# Substitutions in a minibinder against phage lambda protein D

The target was head decoration protein D of bacteriophage lambda, which stabilizes the phage capsid. The site was a surface formed mainly of strands and loops, mixing charged, polar and nonpolar residues.

Target sequence: MGTVFYEGTHRGEFIEAELPDNLSRDSVLILSGQSLKAGHVLGKILVGATAVAVAAAGNTGNGVMGAITVGAAAANGIYQLVIVGAAANAGVFEVEGPDGKIIGTGNVAAAFNASGLQFTLADGATDFKEGDRFTITVSAGTAKYKEWNPASTDGSQNACAISYDAVDATGGDTPGVIVDHECRALTGSLVWFSGATTNQIAMGLSQLATHRIKGV

Starting binder, 92 residues: MKYSDKEIEAALSNLSGFNSEVFLKKALGYSDERVEKLYKSSKDIIKNLRKYRERLLEIRDKFLKGDIDLETLYKEYEDVKKDAKDFLKKFE

In silico complex, binder last:
Amino acid sequence: MGTVFYEGTHRGEFIEAELPDNLSRDSVLILSGQSLKAGHVLGKILVGATAVAVAAAGNTGNGVMGAITVGAAAANGIYQLVIVGAAANAGVFEVEGPDGKIIGTGNVAAAFNASGLQFTLADGATDFKEGDRFTITVSAGTAKYKEWNPASTDGSQNACAISYDAVDATGGDTPGVIVDHECRALTGSLVWFSGATTNQIAMGLSQLATHRIKGV
Amino acid sequence: MKYSDKEIEAALSNLSGFNSEVFLKKALGYSDERVEKLYKSSKDIIKNLRKYRERLLEIRDKFLKGDIDLETLYKEYEDVKKDAKDFLKKFE
């Protein structure tokens, strides 16, 4: 019997099965400041995406769109916010995505957070009326990957990939290889955010499963 | 094979995912003033605009799956436009 030699997790050690010819793997950008091990569970953020809201000229209400945060789930293109229920110092709106589907509903002066867009539409001195609207134009950003953290709000709270190799990005954005679909992963070999609870890790495994990365 | 790239692109551009205001202006040919008037009229207009947009997306999906041919796509597209215009006449 030879000497057993223990080291940290090696590249691909978490992989039980994946698509042939490395089809489950992608080359991506690891966010500046990250220090990843092989098997690290990752989330994705969208860096440099911008959103610009423009009120329709015919609006009755004069409330102002607050700052818009764009996350990884957002689509590039033109969204439309339409007031569908008017009320004094309030209002109900719907947000229509670039494909014409409703991504969510919200209330004037309350936080909206759906499908990668976060904002608050402020009430103004003149209340909104039904049919008042805003066009929200989302421009392209760059997808970058970082350690999954269930407490985040930047998109990295959604587990979506596993780092194939160790990656030192402490000196800046760094290319890395990830497994991002169609993989059976050994759960005992995965590296999780150190602050995650057992229930949060179970949620993270469920999130990975939506990408057909199944923990075994 | 049955259709050129140009024919497919043209058909799909009429069924592209775009917001309801773009549908009114691009597909139905309404002026900015007409569109403003429609949005101010009632919440039922807003709800029914979504329904017509959803029907366009369904036609697109059927075509991409191969369930309908290009002739049927255009016929169904014209039916949606007609139904939308007929509904909107109520708010003249």

Every structure and binding effect described here was computed, not measured. Each candidate was made from, and compared with, the best design so far, called the template. All substitutions were in the binder. The starting design could not be placed reliably on the target.

## Val39, Met40 and Ser46

Valine in place of Tyr39, methionine in place of Lys40 and serine in place of Ile46 came out behind in the prediction. The changes, in helices 3 and 4, removed a ring, a charge and some nonpolar bulk, and the binding mode remained unresolved.

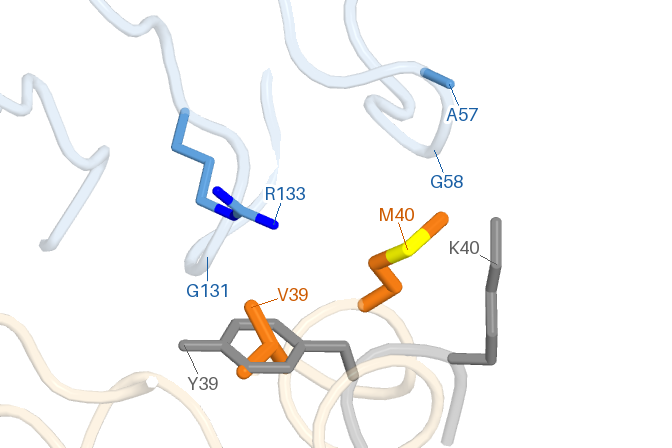
Valine and methionine in place of Tyr39 and Lys40 near target Gly58, Gly131 and Arg133, with old side chains gray, new ones orange and target residues blue. Throughout, dashed lines are the polar contacts of just the one model drawn; the text counts only contacts that most of the models share.

## Phe39, Phe40 and Met50

A candidate with phenylalanine in place of both Tyr39 and Lys40, and methionine in place of Arg50, fell behind in the prediction. Trading polar groups for hydrophobic ones in helices 3 and 4 produced no dependable placement.

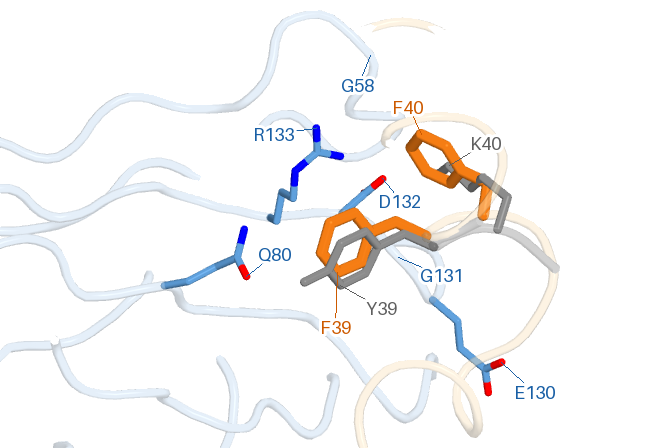
Phenylalanine in place of Tyr39 and Lys40, with target Gln80, Asp132 and Arg133.

## Arg21

Arginine in place of Glu21 came out behind in the prediction. This charge reversal in helix 2 left the binder's position uncertain, so contacts could not explain the result.

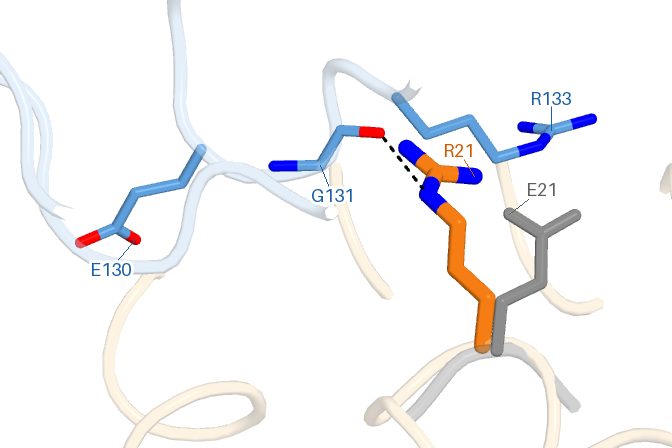
Arginine in place of Glu21, with target Glu130, Gly131 and Arg133.

## Asp21, Ala36 and Tyr40

With aspartate in place of Glu21, alanine in place of Glu36 and tyrosine in place of Lys40, the prediction put the candidate behind. One acid was shortened and helix 3 lost two charges, but no reliable interface emerged.

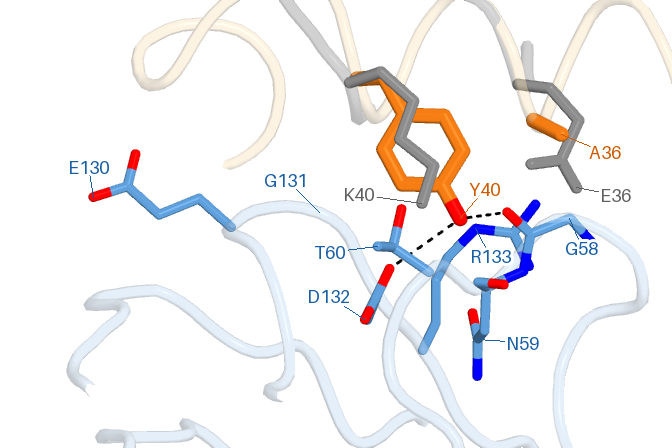
Alanine and tyrosine in place of Glu36 and Lys40, with target Gly58, Thr60 and Asp132.

## His39

Histidine in place of Tyr39 finished behind in the prediction. The smaller, more polar ring left the docking unsettled.

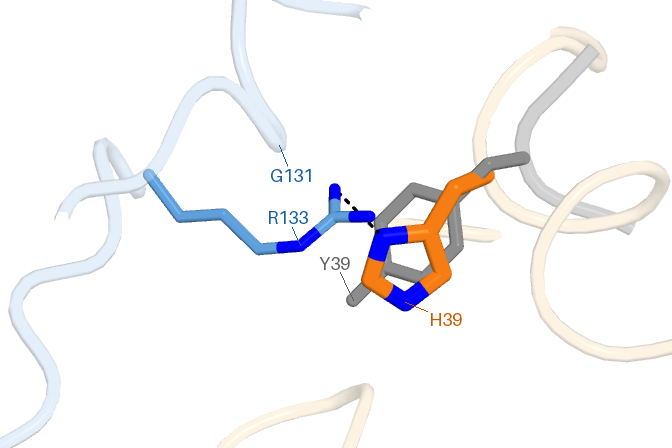
Histidine in place of Tyr39, with target Gly131 and Arg133.

## Gly36, Phe40 and His46

Glycine in place of Glu36, phenylalanine in place of Lys40 and histidine in place of Ile46 together came out behind in the prediction. Glycine tends to loosen helices, but with no trustworthy complex the cause was unclear.

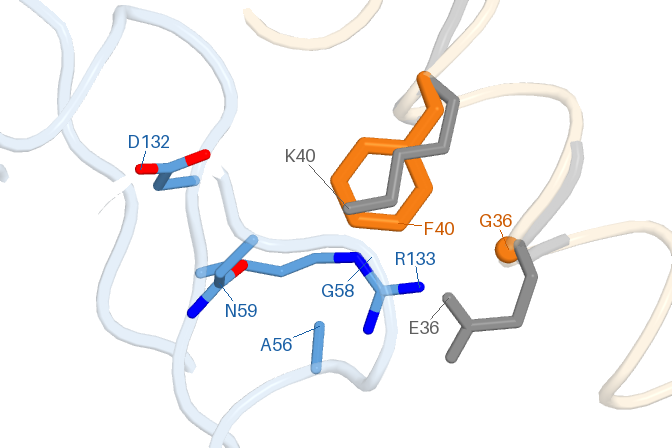
Glycine and phenylalanine in place of Glu36 and Lys40, with target Gly58, Asp132 and Arg133.

## Lys36

Lysine in place of Glu36 also landed behind in the prediction. Reversing this helix 3 charge yielded no contacts firm enough to interpret.

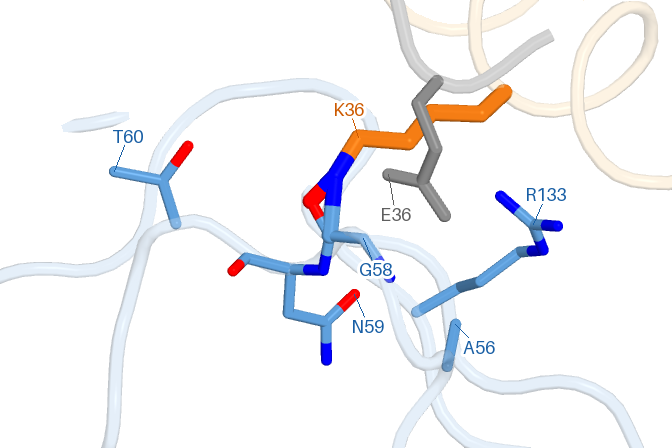
Lysine in place of Glu36, with target Gly58, Thr60 and Arg133.

## Pro20

Proline in place of Ser20 came out behind in the prediction. It removed a hydroxyl and a backbone NH from the loop before helix 2, and the binder still lacked a defined position.

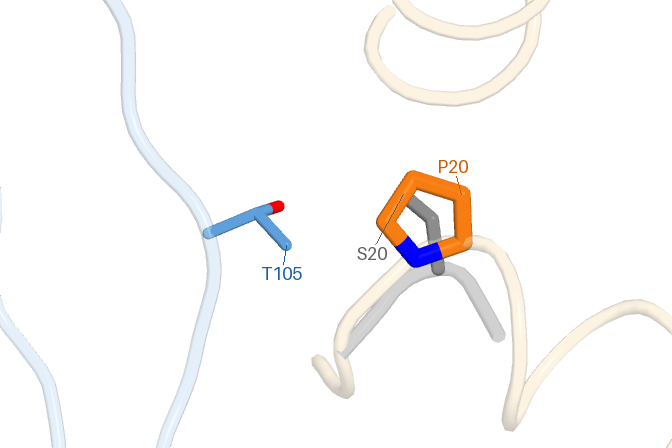
Proline in place of Ser20, with target Thr105.

## Lys64

Lysine in place of Leu64 came out far ahead in the prediction and was carried into the new template. The binder now had a credible placement, yet this helix 4 lysine made no consistent contact with the target. The effect was presumably indirect, perhaps because losing a hydrophobic side chain disfavored competing orientations.

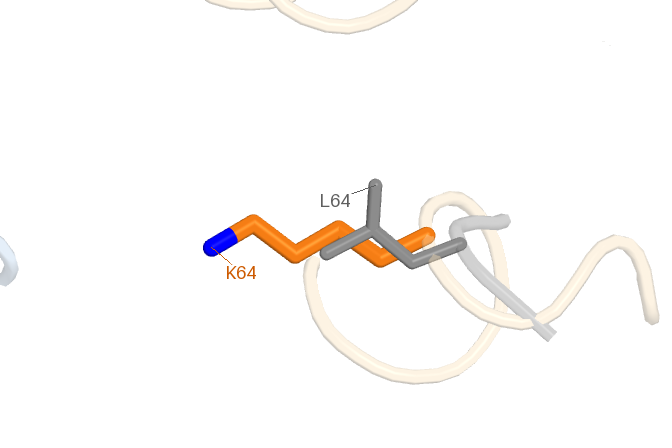
Lysine in place of Leu64, with no target residue near enough to draw.

## Trp63

Tryptophan in place of Phe63 came out ahead in the prediction and joined the template. The phenylalanine, in helix 4, had made no lasting target contact, whereas the tryptophan hydrogen-bonded through its backbone to target Arg212.

Elsewhere, binder Phe18 gained main-chain hydrogen bonds with target Pro98 and Gly100 and settled against Gly100. Binder Asn19 lost its contacts with target Gly97 and Pro98, and binder Glu36 its bond to the backbone of target Ala57. The larger ring may therefore have helped by adjusting how the whole binder sat.

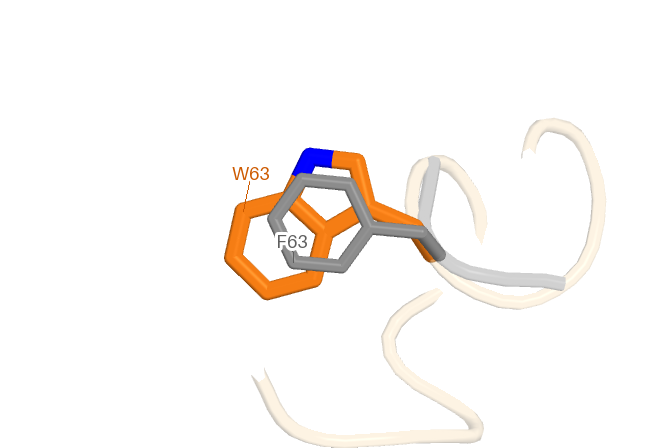
Tryptophan in place of Phe63, with no target residue within drawing range.

## Ile16, Glu18 and Ala20

Isoleucine in place of Ser16, glutamate in place of Phe18 and alanine in place of Ser20 came out far behind in the prediction. The defined binding mode disappeared. Ser16, in helix 1, had made no regular contact, but Phe18 had paired with the target's Pro98–Gly100 loop, and Ser20 had bonded to target Glu96 through both backbone and hydroxyl. Losing that hydroxyl or adding an acid near target Glu96 and Asp99 could have been responsible.

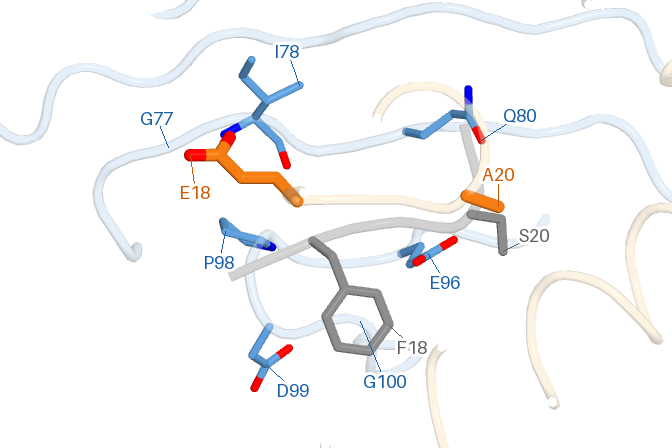
Glutamate and alanine in place of Phe18 and Ser20, with target Glu96, Pro98 and Gly100.

## Trp21, Asn50 and Asp60

The prediction left a candidate with tryptophan in place of Glu21, asparagine in place of Arg50 and aspartate in place of Arg60 far behind. Its placement became unreliable. Glu21 had bonded to target Gln80 and Arg133. On helix 4, Arg50 had formed a salt bridge with target Glu94, while Arg60 had rested on target Asp99 and bonded to its backbone. Stripping positive charge from a helix facing acids was plausibly costly, although no substitution was tested alone.

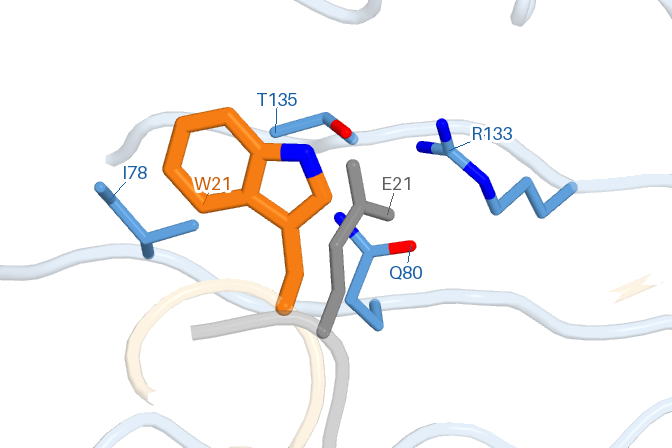
Tryptophan in place of Glu21, with target Ile78, Gln80 and Arg133.

## Tyr53

Tyrosine in place of Arg53 came out far behind in the prediction. The helix 4 arginine had lain against target Glu96, Gly100 and Ile102, forming a salt bridge with Glu96 and a hydrogen bond to the Gly100 backbone. With tyrosine, no dependable complex remained. A rigid, neutral ring probably could not match arginine's flexible stem and charged, hydrogen-donating tip.

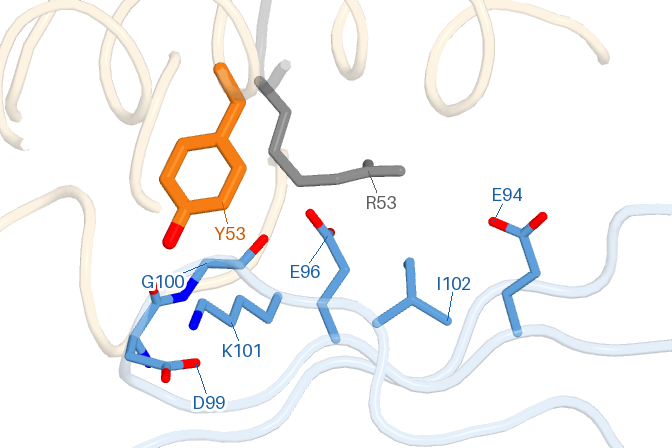
Tyrosine in place of Arg53, with target Glu96, Gly100 and Ile102.

## Asp66

Aspartate in place of Gly66 came out about level in the prediction and was not kept. The glycine, in the loop after helix 4, had only grazed target Arg212, whereas aspartate formed a salt bridge with it. An ion pair at the interface's edge may barely repay the cost of shedding water.

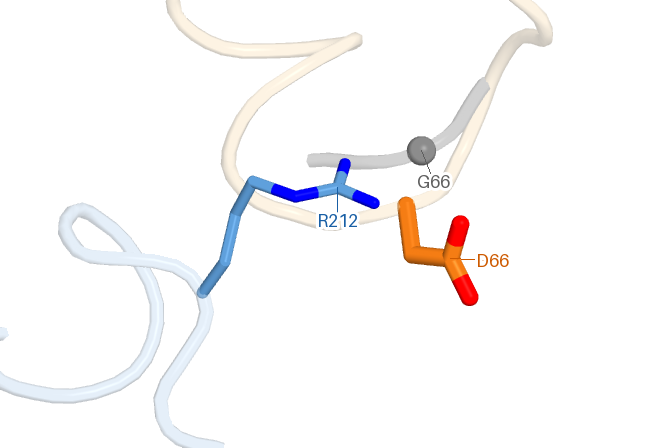
Aspartate in place of Gly66, with target Arg212.

## Glu39

Glutamate in place of Tyr39 fell far behind in the prediction. The tyrosine had hydrogen-bonded to target Gln80 and leaned on target Val82 and Arg133. Glutamate might have paired with that arginine, but the docking became uncertain. Since valine, phenylalanine and histidine had also appeared in trailing candidates, though on an unsettled template, both ring and hydroxyl may have mattered.

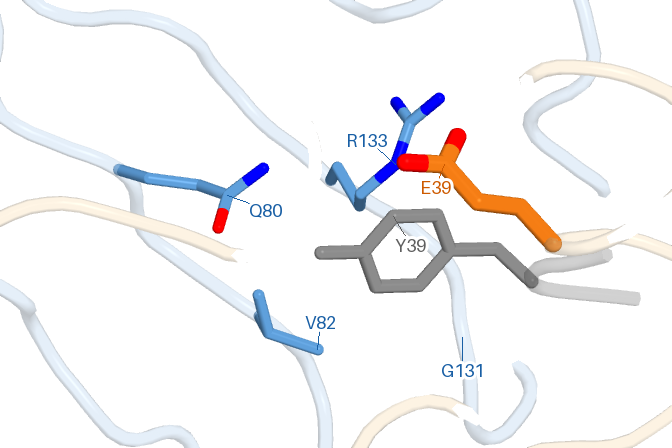
Glutamate in place of Tyr39, with target Gln80, Val82 and Arg133.

## Gln18, Glu39 and Arg43

Glutamine in place of Phe18, glutamate in place of Tyr39 and arginine in place of Lys43 came out far behind in the prediction. No reliable interface survived. Besides the Phe18 and Tyr39 contacts, the template had a salt bridge from Lys43, in helix 4, to target Glu130. Because Glu39 alone had caused a large setback, this candidate said little about the other substitutions.

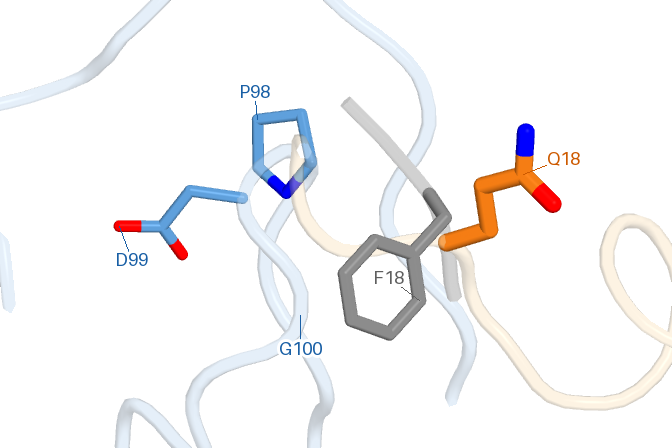
Glutamine in place of Phe18, with target Pro98, Asp99 and Gly100.

## Gly21, Glu26 and Asp36

Glycine in place of Glu21, glutamate in place of Lys26 and aspartate in place of Glu36 came out ahead in the prediction. All three entered the template. Gly21 gave up the glutamate's bonds to target Gln80 and Arg133, merely brushing Gln80, and position 26 in helix 2 made no persistent contact before or after. Asp36 kept the salt bridge with target Arg133, while also nestling against target Gly58 and bonding to its backbone.

Binder Tyr39 and Lys40 gained contact with target Gly131, although binder Arg53 lost its salt bridge with target Glu96. The shorter acid may have let helix 3 sit closer, but the gain could not be assigned to one substitution.

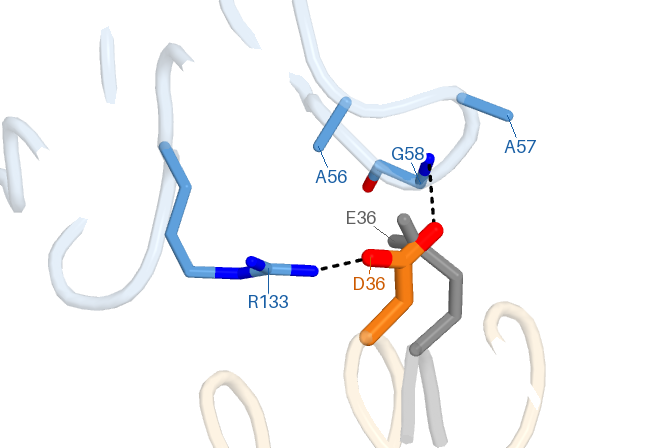
Aspartate in place of Glu36, with target Ala57, Gly58 and Arg133.

## Asn17, Gly20 and Phe36

With asparagine in place of Gly17, glycine in place of Ser20 and phenylalanine in place of Asp36, the candidate came out far behind in the prediction. Its position on the target was no longer clear. Gly17, a loop residue, had only skimmed target Pro98. Glycine at 20 lacked the hydroxyl that had bonded to target Glu96, and phenylalanine could not reproduce the aspartate's polar bonds to target Gly58 and Arg133. Either loss may have contributed.

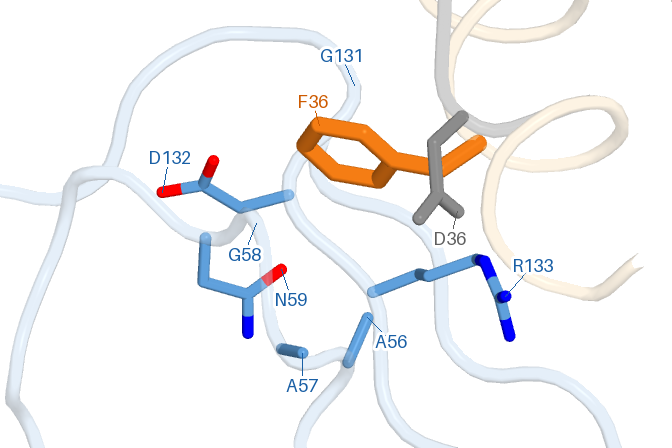
Phenylalanine in place of Asp36, with target Gly58, Asp132 and Arg133.

## The resulting design and its interface

The best design carried Gly21, Glu26, Asp36, Trp63 and Lys64. It came out far ahead of the start in the prediction, with a well-defined modelled interface.

Final sequence: MKYSDKEIEAALSNLSGFNSGVFLKEALGYSDERVDKLYKSSKDIIKNLRKYRERLLEIRDKWKKGDIDLETLYKEYEDVKKDAKDFLKKFE

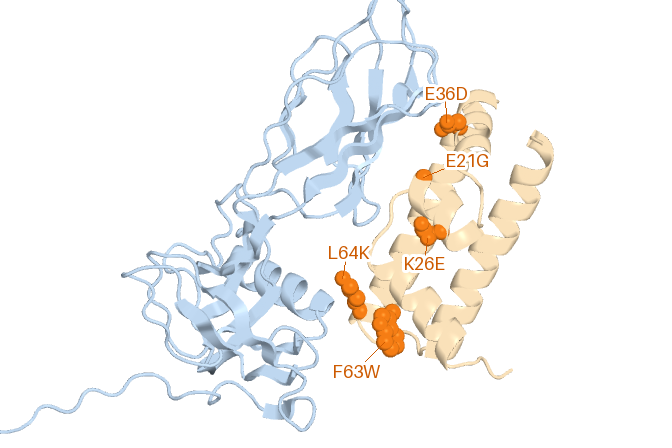
The final complex, with the target pale blue, the binder pale orange and side chains differing from the start as orange spheres.

The predictions favored a binder loop pairing Phe18 with the target's Pro98–Gly100 backbone, with Asn19 bonding to the backbone of target Ile78 and the Ser20 hydroxyl to target Glu96. On helix 3, they favored a short acid at 36 for target Gly58 and Arg133, tyrosine at 39 for target Gln80 and Val82, and lysine at 40 for target Gly58, Thr60 and Asp132.

Along helix 4, long basic side chains suited the acidic surface: binder Lys43 met target Glu130, Arg50 met Glu94, Arg53 met Glu96 and Gly100, and Arg60 met Asp99. Nonpolar contact came from binder Val22 on target Ile78, Ile46 on Val82 and Val84, and Leu57 on Gly100 and Lys101. Tryptophan at 63 and lysine at 64 were preferred, apparently for indirect reasons.

The clearest substitutions to avoid, according to the predictions, were an acid at 39 and tyrosine at 53. Combined changes also argued, less directly, against removing the Ser20 hydroxyl, the acid at 36 or the arginines at 50 and 60. An extra salt bridge at the rim offered no predicted advantage.